# Reviewing a minibinder against a Pseudoxanthomonas DUF4265 protein

A phenylalanine on a target loop, within reach of both a strand and a helix of the binder, is the landmark of this site. The target is a DUF4265 domain-containing protein from Pseudomonas-like Pseudoxanthomonas bacteria, possibly just one domain of it, and the binder has 91 residues.

Target sequence: MSIFEALIRLAFPDETRPLASDCSDVAIYQRIGIHIFPYFGEEETVYVAELTDGAVRQAIRSLDWEQGFHQVIVVREPGVSMETSGSLLPNHGLSVIHEDRTTNATLMAREVPETIPELEAIQLAFIKGGDAWRSVREFYAIKRR

Starting binder: KKKLHAHARLTSLDLFDADEDEDDDIDEELLDKADDIVEDFLAGLGLSLDDPNVEVRISPFEDDDGDVLVEYSIRYGDRVFVLYIREEEEE

The two are predicted to dock like this:
Amino acid sequence: MSIFEALIRLAFPDETRPLASDCSDVAIYQRIGIHIFPYFGEEETVYVAELTDGAVRQAIRSLDWEQGFHQVIVVREPGVSMETSGSLLPNHGLSVIHEDRTTNATLMAREVPETIPELEAIQLAFIKGGDAWRSVREFYAIKRR
Amino acid sequence: KKKLHAHARLTSLDLFDADEDEDDDIDEELLDKADDIVEDFLAGLGLSLDDPNVEVRISPFEDDDGDVLVEYSIRYGDRVFVLYIREEEEE
Repeated sequence: MSIFEALIRLAFPDETRPLASDCSDVAIYQRIGIHIFPYFGEEETVYVAELTDGAVRQAIRSLDWEQGFHQVIVVREPGVSMETSGSLLPNHGLSVIHEDRTTNATLMAREVPETIPELEAIQLAFIKGGDAWRSVREFYAIKRR
Repeated sequence: KKKLHAHARLTSLDLFDADEDEDDDIDEELLDKADDIVEDFLAGLGLSLDDPNVEVRISPFEDDDGDVLVEYSIRYGDRVFVLYIREEEEE
């Protein structure tokens, strides 16, 4: 068990059971809640069903963004998510991607957050619903040519 | 002066296998600069484009203004990394 897994399990007590999540993005993006990938998004995940400001803050703060490569996926509605990946290391950066699989739309943050409070602000605005997250950060759409 | 900007994410092998297209449409100068960024990213993970176990696919994307981005999909074993790289004017 990695130190990241131990820290995450301490931060999310046993009122929701962590589940090893399938790496298939279809299943993850259909399940409302917070999906935490503590290391490379490959082996172990923690799922938190509670979608509140406190749960989002705790999910983000439970990871050591100064090292490693992490992923946190917040699913607000089936197929609608805000995903953060990477680290604060200069060669990684923190990516922020909004996906709406019902419309096949992918939006990327034009300016990556450079601090954890900036990242939190985006995700907290996202879970409020509607388009509040667009006021916190500029996003641009991408599509395959 | 132009600035390169990258977004990195982890994704699934299913998405990597679905992305088969070769792209002749990407500016060779942008690809050269993007390769440098991708090598630097991989070096941070202890990997290299020269690793025979590293598999790369490159696809063009565009934003809603028609500006071109490059998607690098990189597979190493069970892990897939996606980097979205674009050029921005600084001023």

Every structure here is a model, and every gain, loss or tie is calculated rather than measured. Mutations always refer to the binder. Each variant is built on and compared with the baseline, the best design so far.

## 1. Asp25Ser/Leu45Tyr

Binder Asp25, in a loop, grazes target Arg145, while Leu45, on the second helix, packs against the landmark, target Phe40. Predicted binding is reduced. Ser25 remains peripheral and Tyr45 adds contact with target Phe69, so the contacts do not explain the loss.

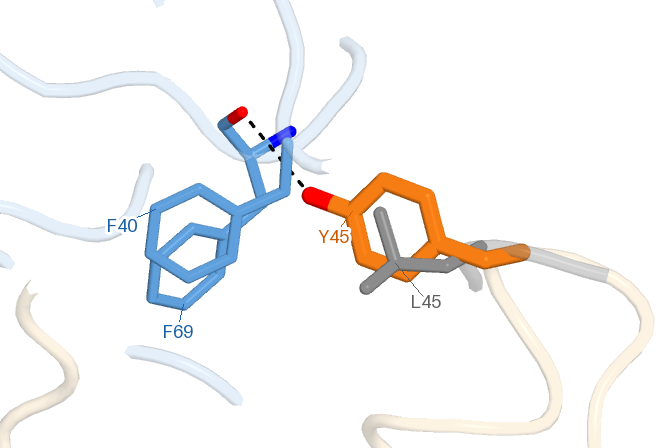
Leu45Tyr beside target Phe40 and Phe69, with the old side chain gray, the new one orange and target residues blue. These views use one predicted model apiece and draw its polar contacts as dashes; the discussion ignores those that don't recur across predictions.

## 2. Leu45Ala/Arg79Met

Binder Leu45 and Arg79, the latter on the fourth strand, both touch target Phe40, and Arg79 also meets Glu42. The pair reduces predicted binding. Ala45 touches target Tyr39 and Phe40, Met79 reaches only Gly41, and the pose shifts. Less bulk around Phe40 may unsettle the fit.

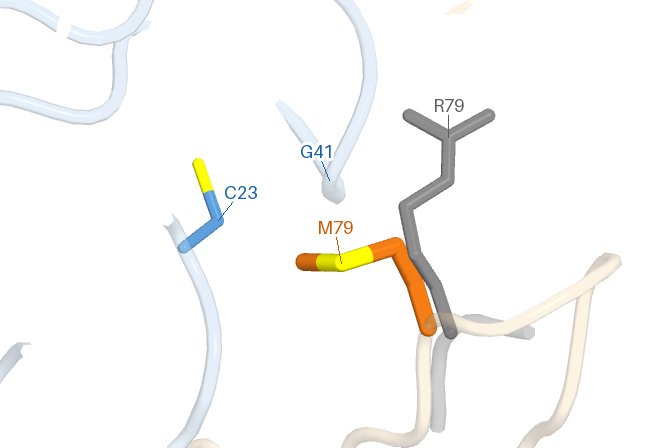
Arg79Met with target Cys23 and Gly41.

## 3. His7Gln/Thr11Arg

On the first strand, binder His7 packs against target Ser95, Met108 and Ala109 and hydrogen-bonds to the Ala109 backbone. Thr11 has no steady partner. Predicted binding is improved, and both mutations enter the baseline.

Gln7 packs against target Ser95, Met108 and Val112 and bonds to the Val96 backbone, while Arg11 makes no lasting contact. A flexible amide may suit this exposed backbone better than a ring, although neither mutation is tested alone.

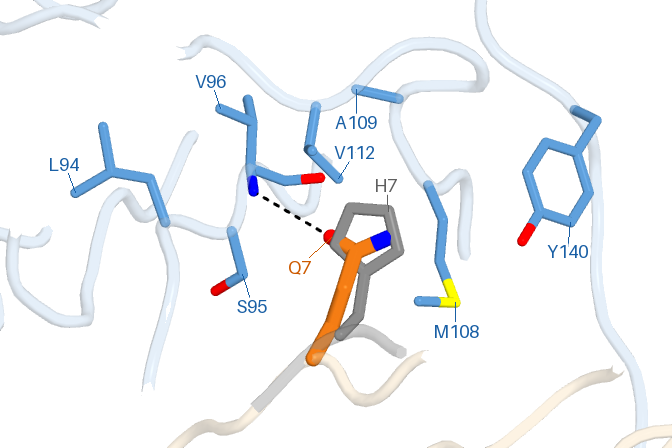
His7Gln among target Ser95, Val96, Met108, Ala109 and Val112.

## 4. Arg9Asp/Glu62Asp

Binder Arg9, on the first strand, forms salt bridges with target Glu83 and Glu99 and packs on Ile97. Glu62, on the second strand, pairs with target Lys143 through backbone and charge. Predicted binding is sharply reduced.

Asp62 keeps the backbone bond and finds a salt bridge with target Arg145. Asp9, however, faces two glutamates with a like charge, and the pose shifts. Repulsion is the likely problem.

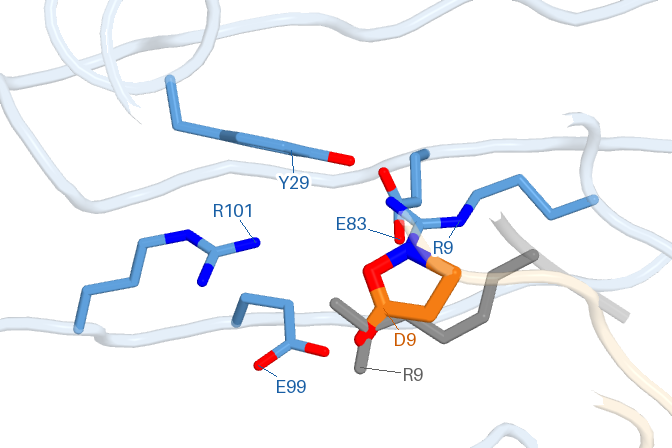
Arg9Asp near target Tyr29, Glu83, Glu99 and Arg101.

## 5. Ser12Lys/Asp40Tyr

Binder Ser12, in a loop, brushes target Cys23, Ser24 and Asp25. Asp40, on the second helix, touches target Asn91 and bonds to it through the backbone. This variant greatly reduces predicted binding. The model cannot place the binder reliably, leaving no contacts to interpret.

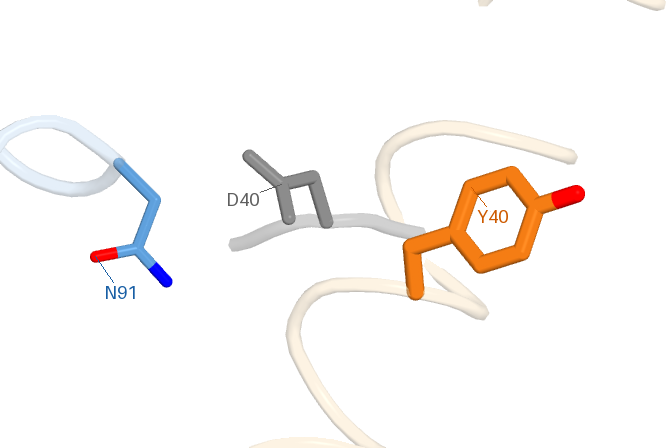
Asp40Tyr near target Asn91, with the variant laid onto the earlier pose.

## 6. Arg9Met/Asp25Thr

Binder Arg9 bridges target Glu83 and Glu99, and the backbone of binder Asp25 bonds to target Arg145. Predicted binding is reduced. Met9 still packs on target Ile97 but cannot form salt bridges, and Thr25 loses steady contact. Greasy packing alone seems a poor substitute for arginine's charge.

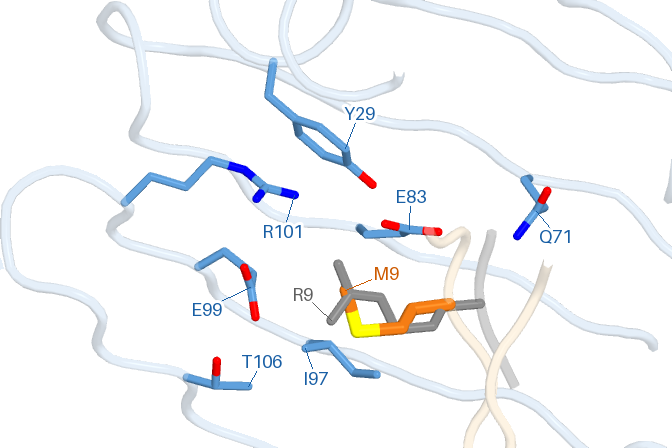
Arg9Met with target Glu83, Ile97 and Glu99.

## 7. Arg11Tyr/Phe41Val

Binder Arg11 has no regular partner, whereas Phe41, on the second helix, lies against target Phe69 and His92. The result is reduced predicted binding. Tyr11 skims target Asp25 and Val41 keeps both neighbors, but binder Arg9 loses target Glu83 and Leu10 loses Phe40. The smaller valine may seat the binder differently.

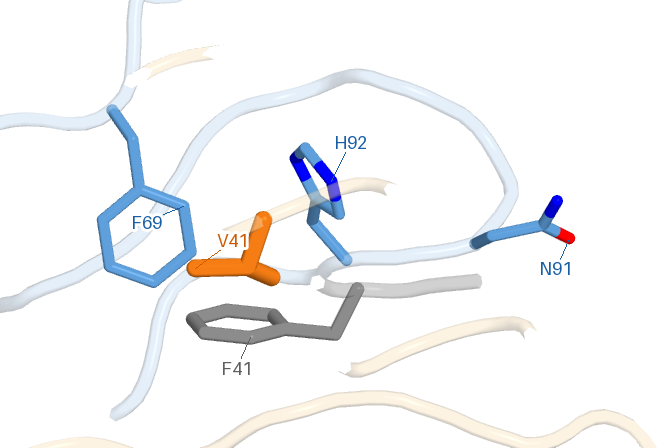
Phe41Val beside target Phe69, Asn91 and His92.

## 8. Arg9Trp/Leu45Trp

Binder Arg9 holds its two salt bridges, and Leu45 only lightly touches target Phe40, Phe69 and His92 in this baseline. With two tryptophans, predicted binding is reduced. Trp9 covers target Ser95, Ile97 and Met108, and Trp45 packs against both phenylalanines. The added surface apparently cannot repay the lost charge pairing.

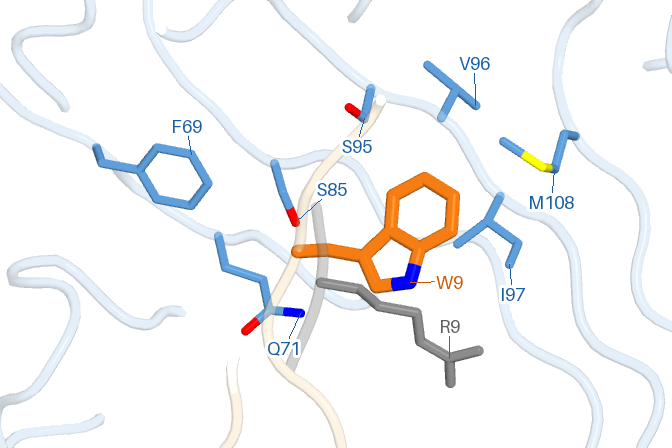
Arg9Trp against target Ser95, Ile97 and Met108.

## 9. Leu10Ile/Arg79Gln

Binder Leu10, on the first strand, packs against target Phe37, Phe40 and Gln71, and Arg79 forms a salt bridge with target Glu42. Together the mutations improve predicted binding, and both are kept.

Ile10 touches target Phe37, Phe69 and Gln71, with a backbone bond to Gln71. Gln79 gives up the salt bridge and packs on Phe40. Isoleucine's branching favors strands, and a snug fit against these rings may be worth more than that charge pair.

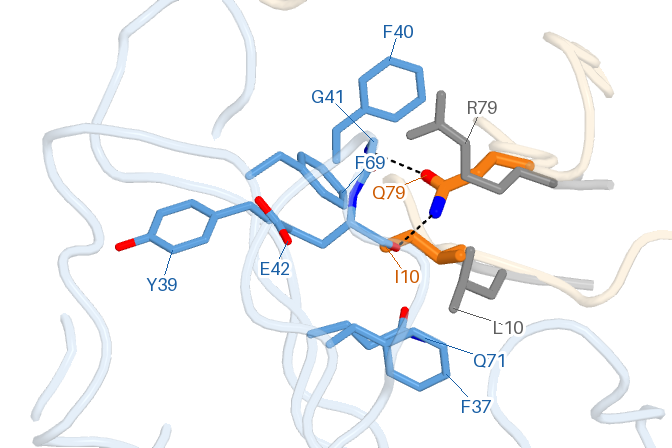
Leu10Ile/Arg79Gln among target Phe37, Phe40, Glu42, Phe69 and Gln71.

## 10. Asp64Glu/Phe81Leu

Binder Asp64, in a loop, pairs backbones with target Ala141, and Phe81, on the fourth strand, touches target Phe40 and Phe69. Predicted binding is improved, making this the baseline.

The longer Glu64 adds a side-chain bond to the Ala141 backbone and packs on target Tyr140. Leu81 keeps both phenylalanines, while binder Ile10 now reaches Phe40 too. Leucine may let the cluster close more tightly, but either mutation could be responsible.

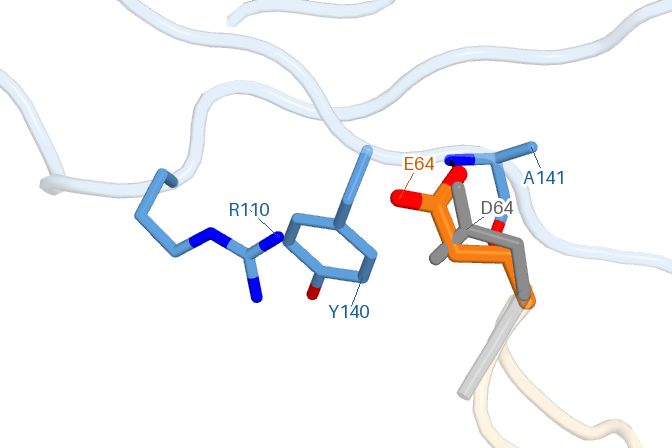
Asp64Glu with target Arg110, Tyr140 and Ala141.

## 11. Ser12Leu/Phe61Trp

Binder Ser12 touches target Ser24 and bonds to the backbone of target Asp25. Phe61, on the second strand, lies along target Ile142, Lys143 and Arg144. Predicted binding is essentially unchanged, so the baseline stands. Leu12 extends to target Ile28 and Phe37, and Trp61 keeps the same partners, without evident net benefit.

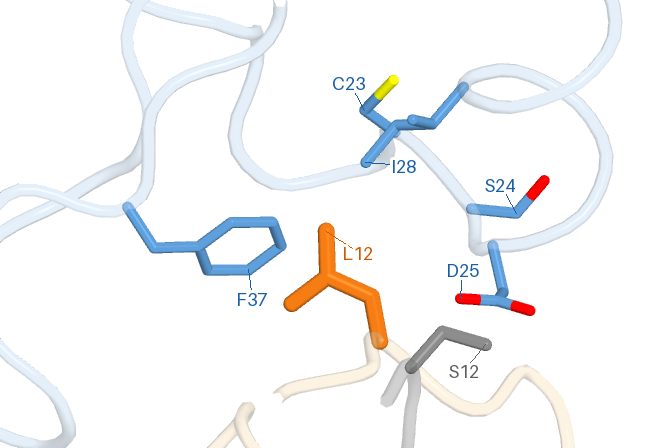
Ser12Leu near target Ser24, Asp25, Ile28 and Phe37.

## 12. Leu45Tyr/Leu69Phe

Binder Leu45 now nestles among target Phe40, Gly68, Phe69 and His92, and Leu69, on the third strand, packs on target Ile142. A large reduction in predicted binding follows. Binder Phe69 retains Ile142, but Tyr45 loses target Gly68 and Phe69, and binder Tyr76 leaves Phe40. The rings may be too bulky for these positions.

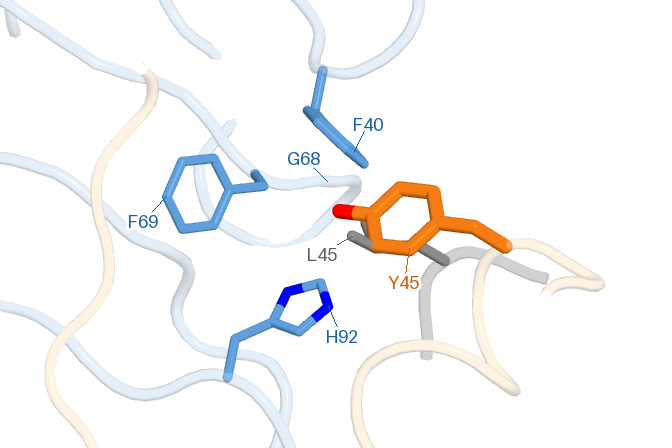
Leu45Tyr with target Phe40, Gly68, Phe69 and His92.

## 13. Leu69Phe/Tyr76Val

Both residues sit on the binder's third strand, Leu69 against target Ile142 and Tyr76 against Phe40 and Gly41. Predicted binding is strongly reduced. Binder Phe69 has no steady contact, and Val76 keeps only Phe40. Two large losses sharing Leu69Phe cast suspicion on it, though its partners could contribute.

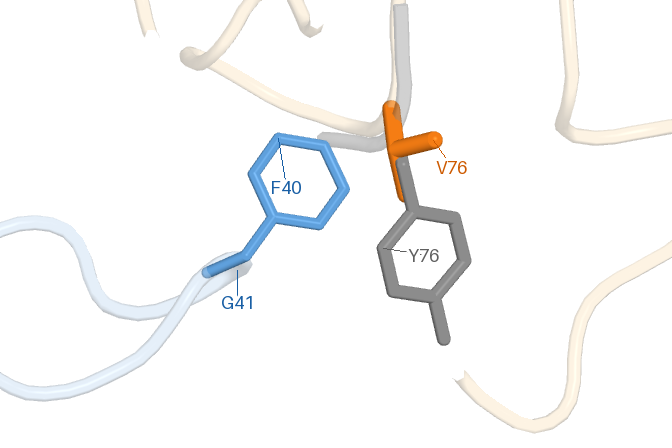
Tyr76Val beside target Phe40 and Gly41.

## 14. Ser12Leu/Val68Pro

Binder Ser12 sits against target Ser24 and Asp25, and Val68, on the third strand, grazes target Arg145. Predicted binding stays about the same, and neither mutation is kept. Leu12 again reaches target Ile28 and Phe37, but Pro68 has no stable partner and binder Asp19 loses its salt bridge to target Arg144. Gains and losses may cancel.

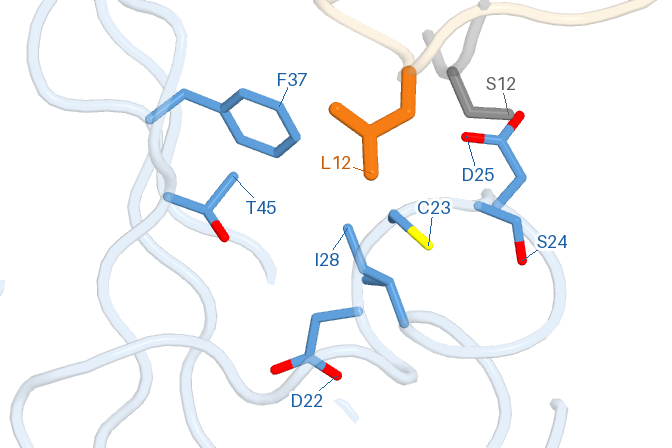
Ser12Leu among target Cys23, Ser24, Asp25, Ile28 and Phe37.

## 15. Arg9Pro/Arg86Met

Binder Arg9 now bonds to target Tyr29 as well as Glu83 and Glu99. Arg86, on the fourth strand, packs on and bonds to target Tyr140. Predicted binding is heavily reduced, and no trustworthy pose emerges. Proline removes the charge and tends to disrupt strands, which could be enough, though Arg86 is also gone.

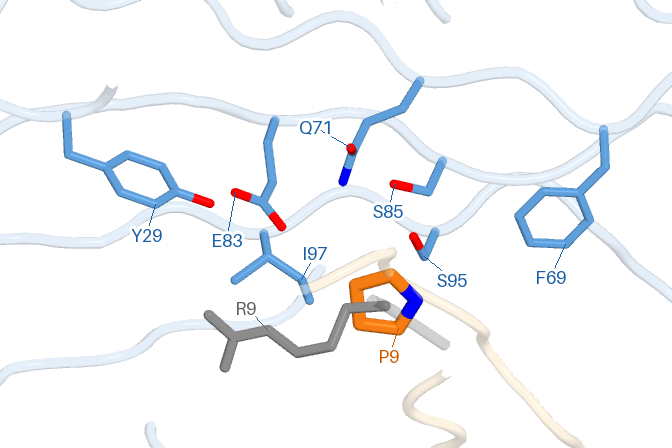
Arg9Pro near target Tyr29, Glu83 and Ile97.

## 16. Val80Thr/Leu81Phe

On the fourth strand, binder Val80 skims target Phe40, and Leu81 packs against target Phe40 and Phe69. These mutations reduce predicted binding by a wide margin. Thr80 loses contact and Phe81 keeps both rings, while bonds elsewhere to target Asp25, His92 and Arg144 disappear. This fits a preference for leucine at 81, but a polar Thr80 might also disturb the binder's fold.

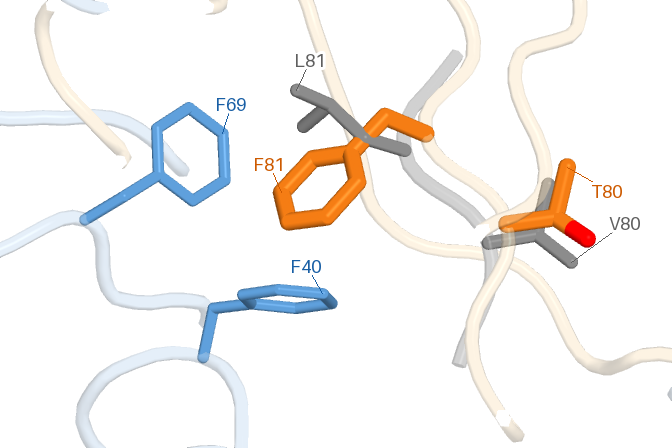
Val80Thr/Leu81Phe with target Phe40 and Phe69.

## The resulting design

Variant 10 is the best overall, carrying His7Gln/Leu10Ile/Thr11Arg/Asp64Glu/Arg79Gln/Phe81Leu. Its predicted binding is greatly improved over the start, and its interface is modelled with confidence.

Final binder: KKKLHAQARIRSLDLFDADEDEDDDIDEELLDKADDIVEDFLAGLGLSLDDPNVEVRISPFEDEDGDVLVEYSIRYGDQVLVLYIREEEEE

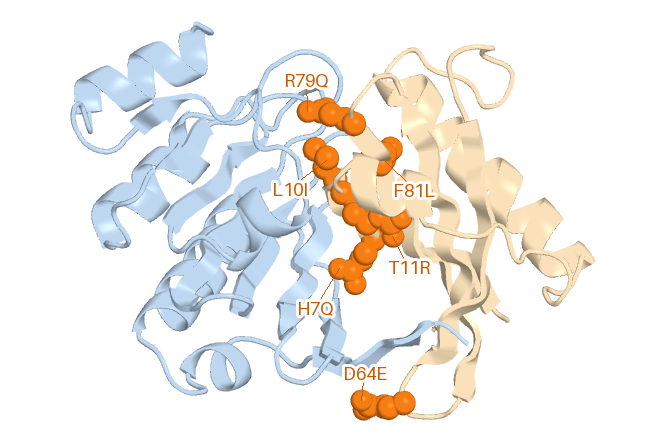
The final complex, with the target pale blue, the binder pale orange and the changed side chains as orange spheres.

## What the target wants

Because mutations come in pairs, preferences at single positions remain inferences. The predictions favor arginine at binder position 9, facing target Glu83 and Glu99, since every variant replacing it fares worse. Nearby, they favor glutamine at 7 for bonding to target backbone.

Around target Phe40 and Phe69, they favor close packing by binder Ile10, Leu45 and Leu81, flanked by Phe41, Tyr76 and a neutral Gln79. Along target Tyr140 to Arg145, they favor keeping the backbone pairing of binder Pro60, Glu62 and Glu64, supported by an aromatic at 61, Leu69 and an acidic Glu71 facing Arg144.

They argue against acid or proline at 9, rings at 45, 69 and 81, and shrinking 41, 45 or 76. Extra hydrophobic contact, as with leucine at 12, does not necessarily improve predicted binding.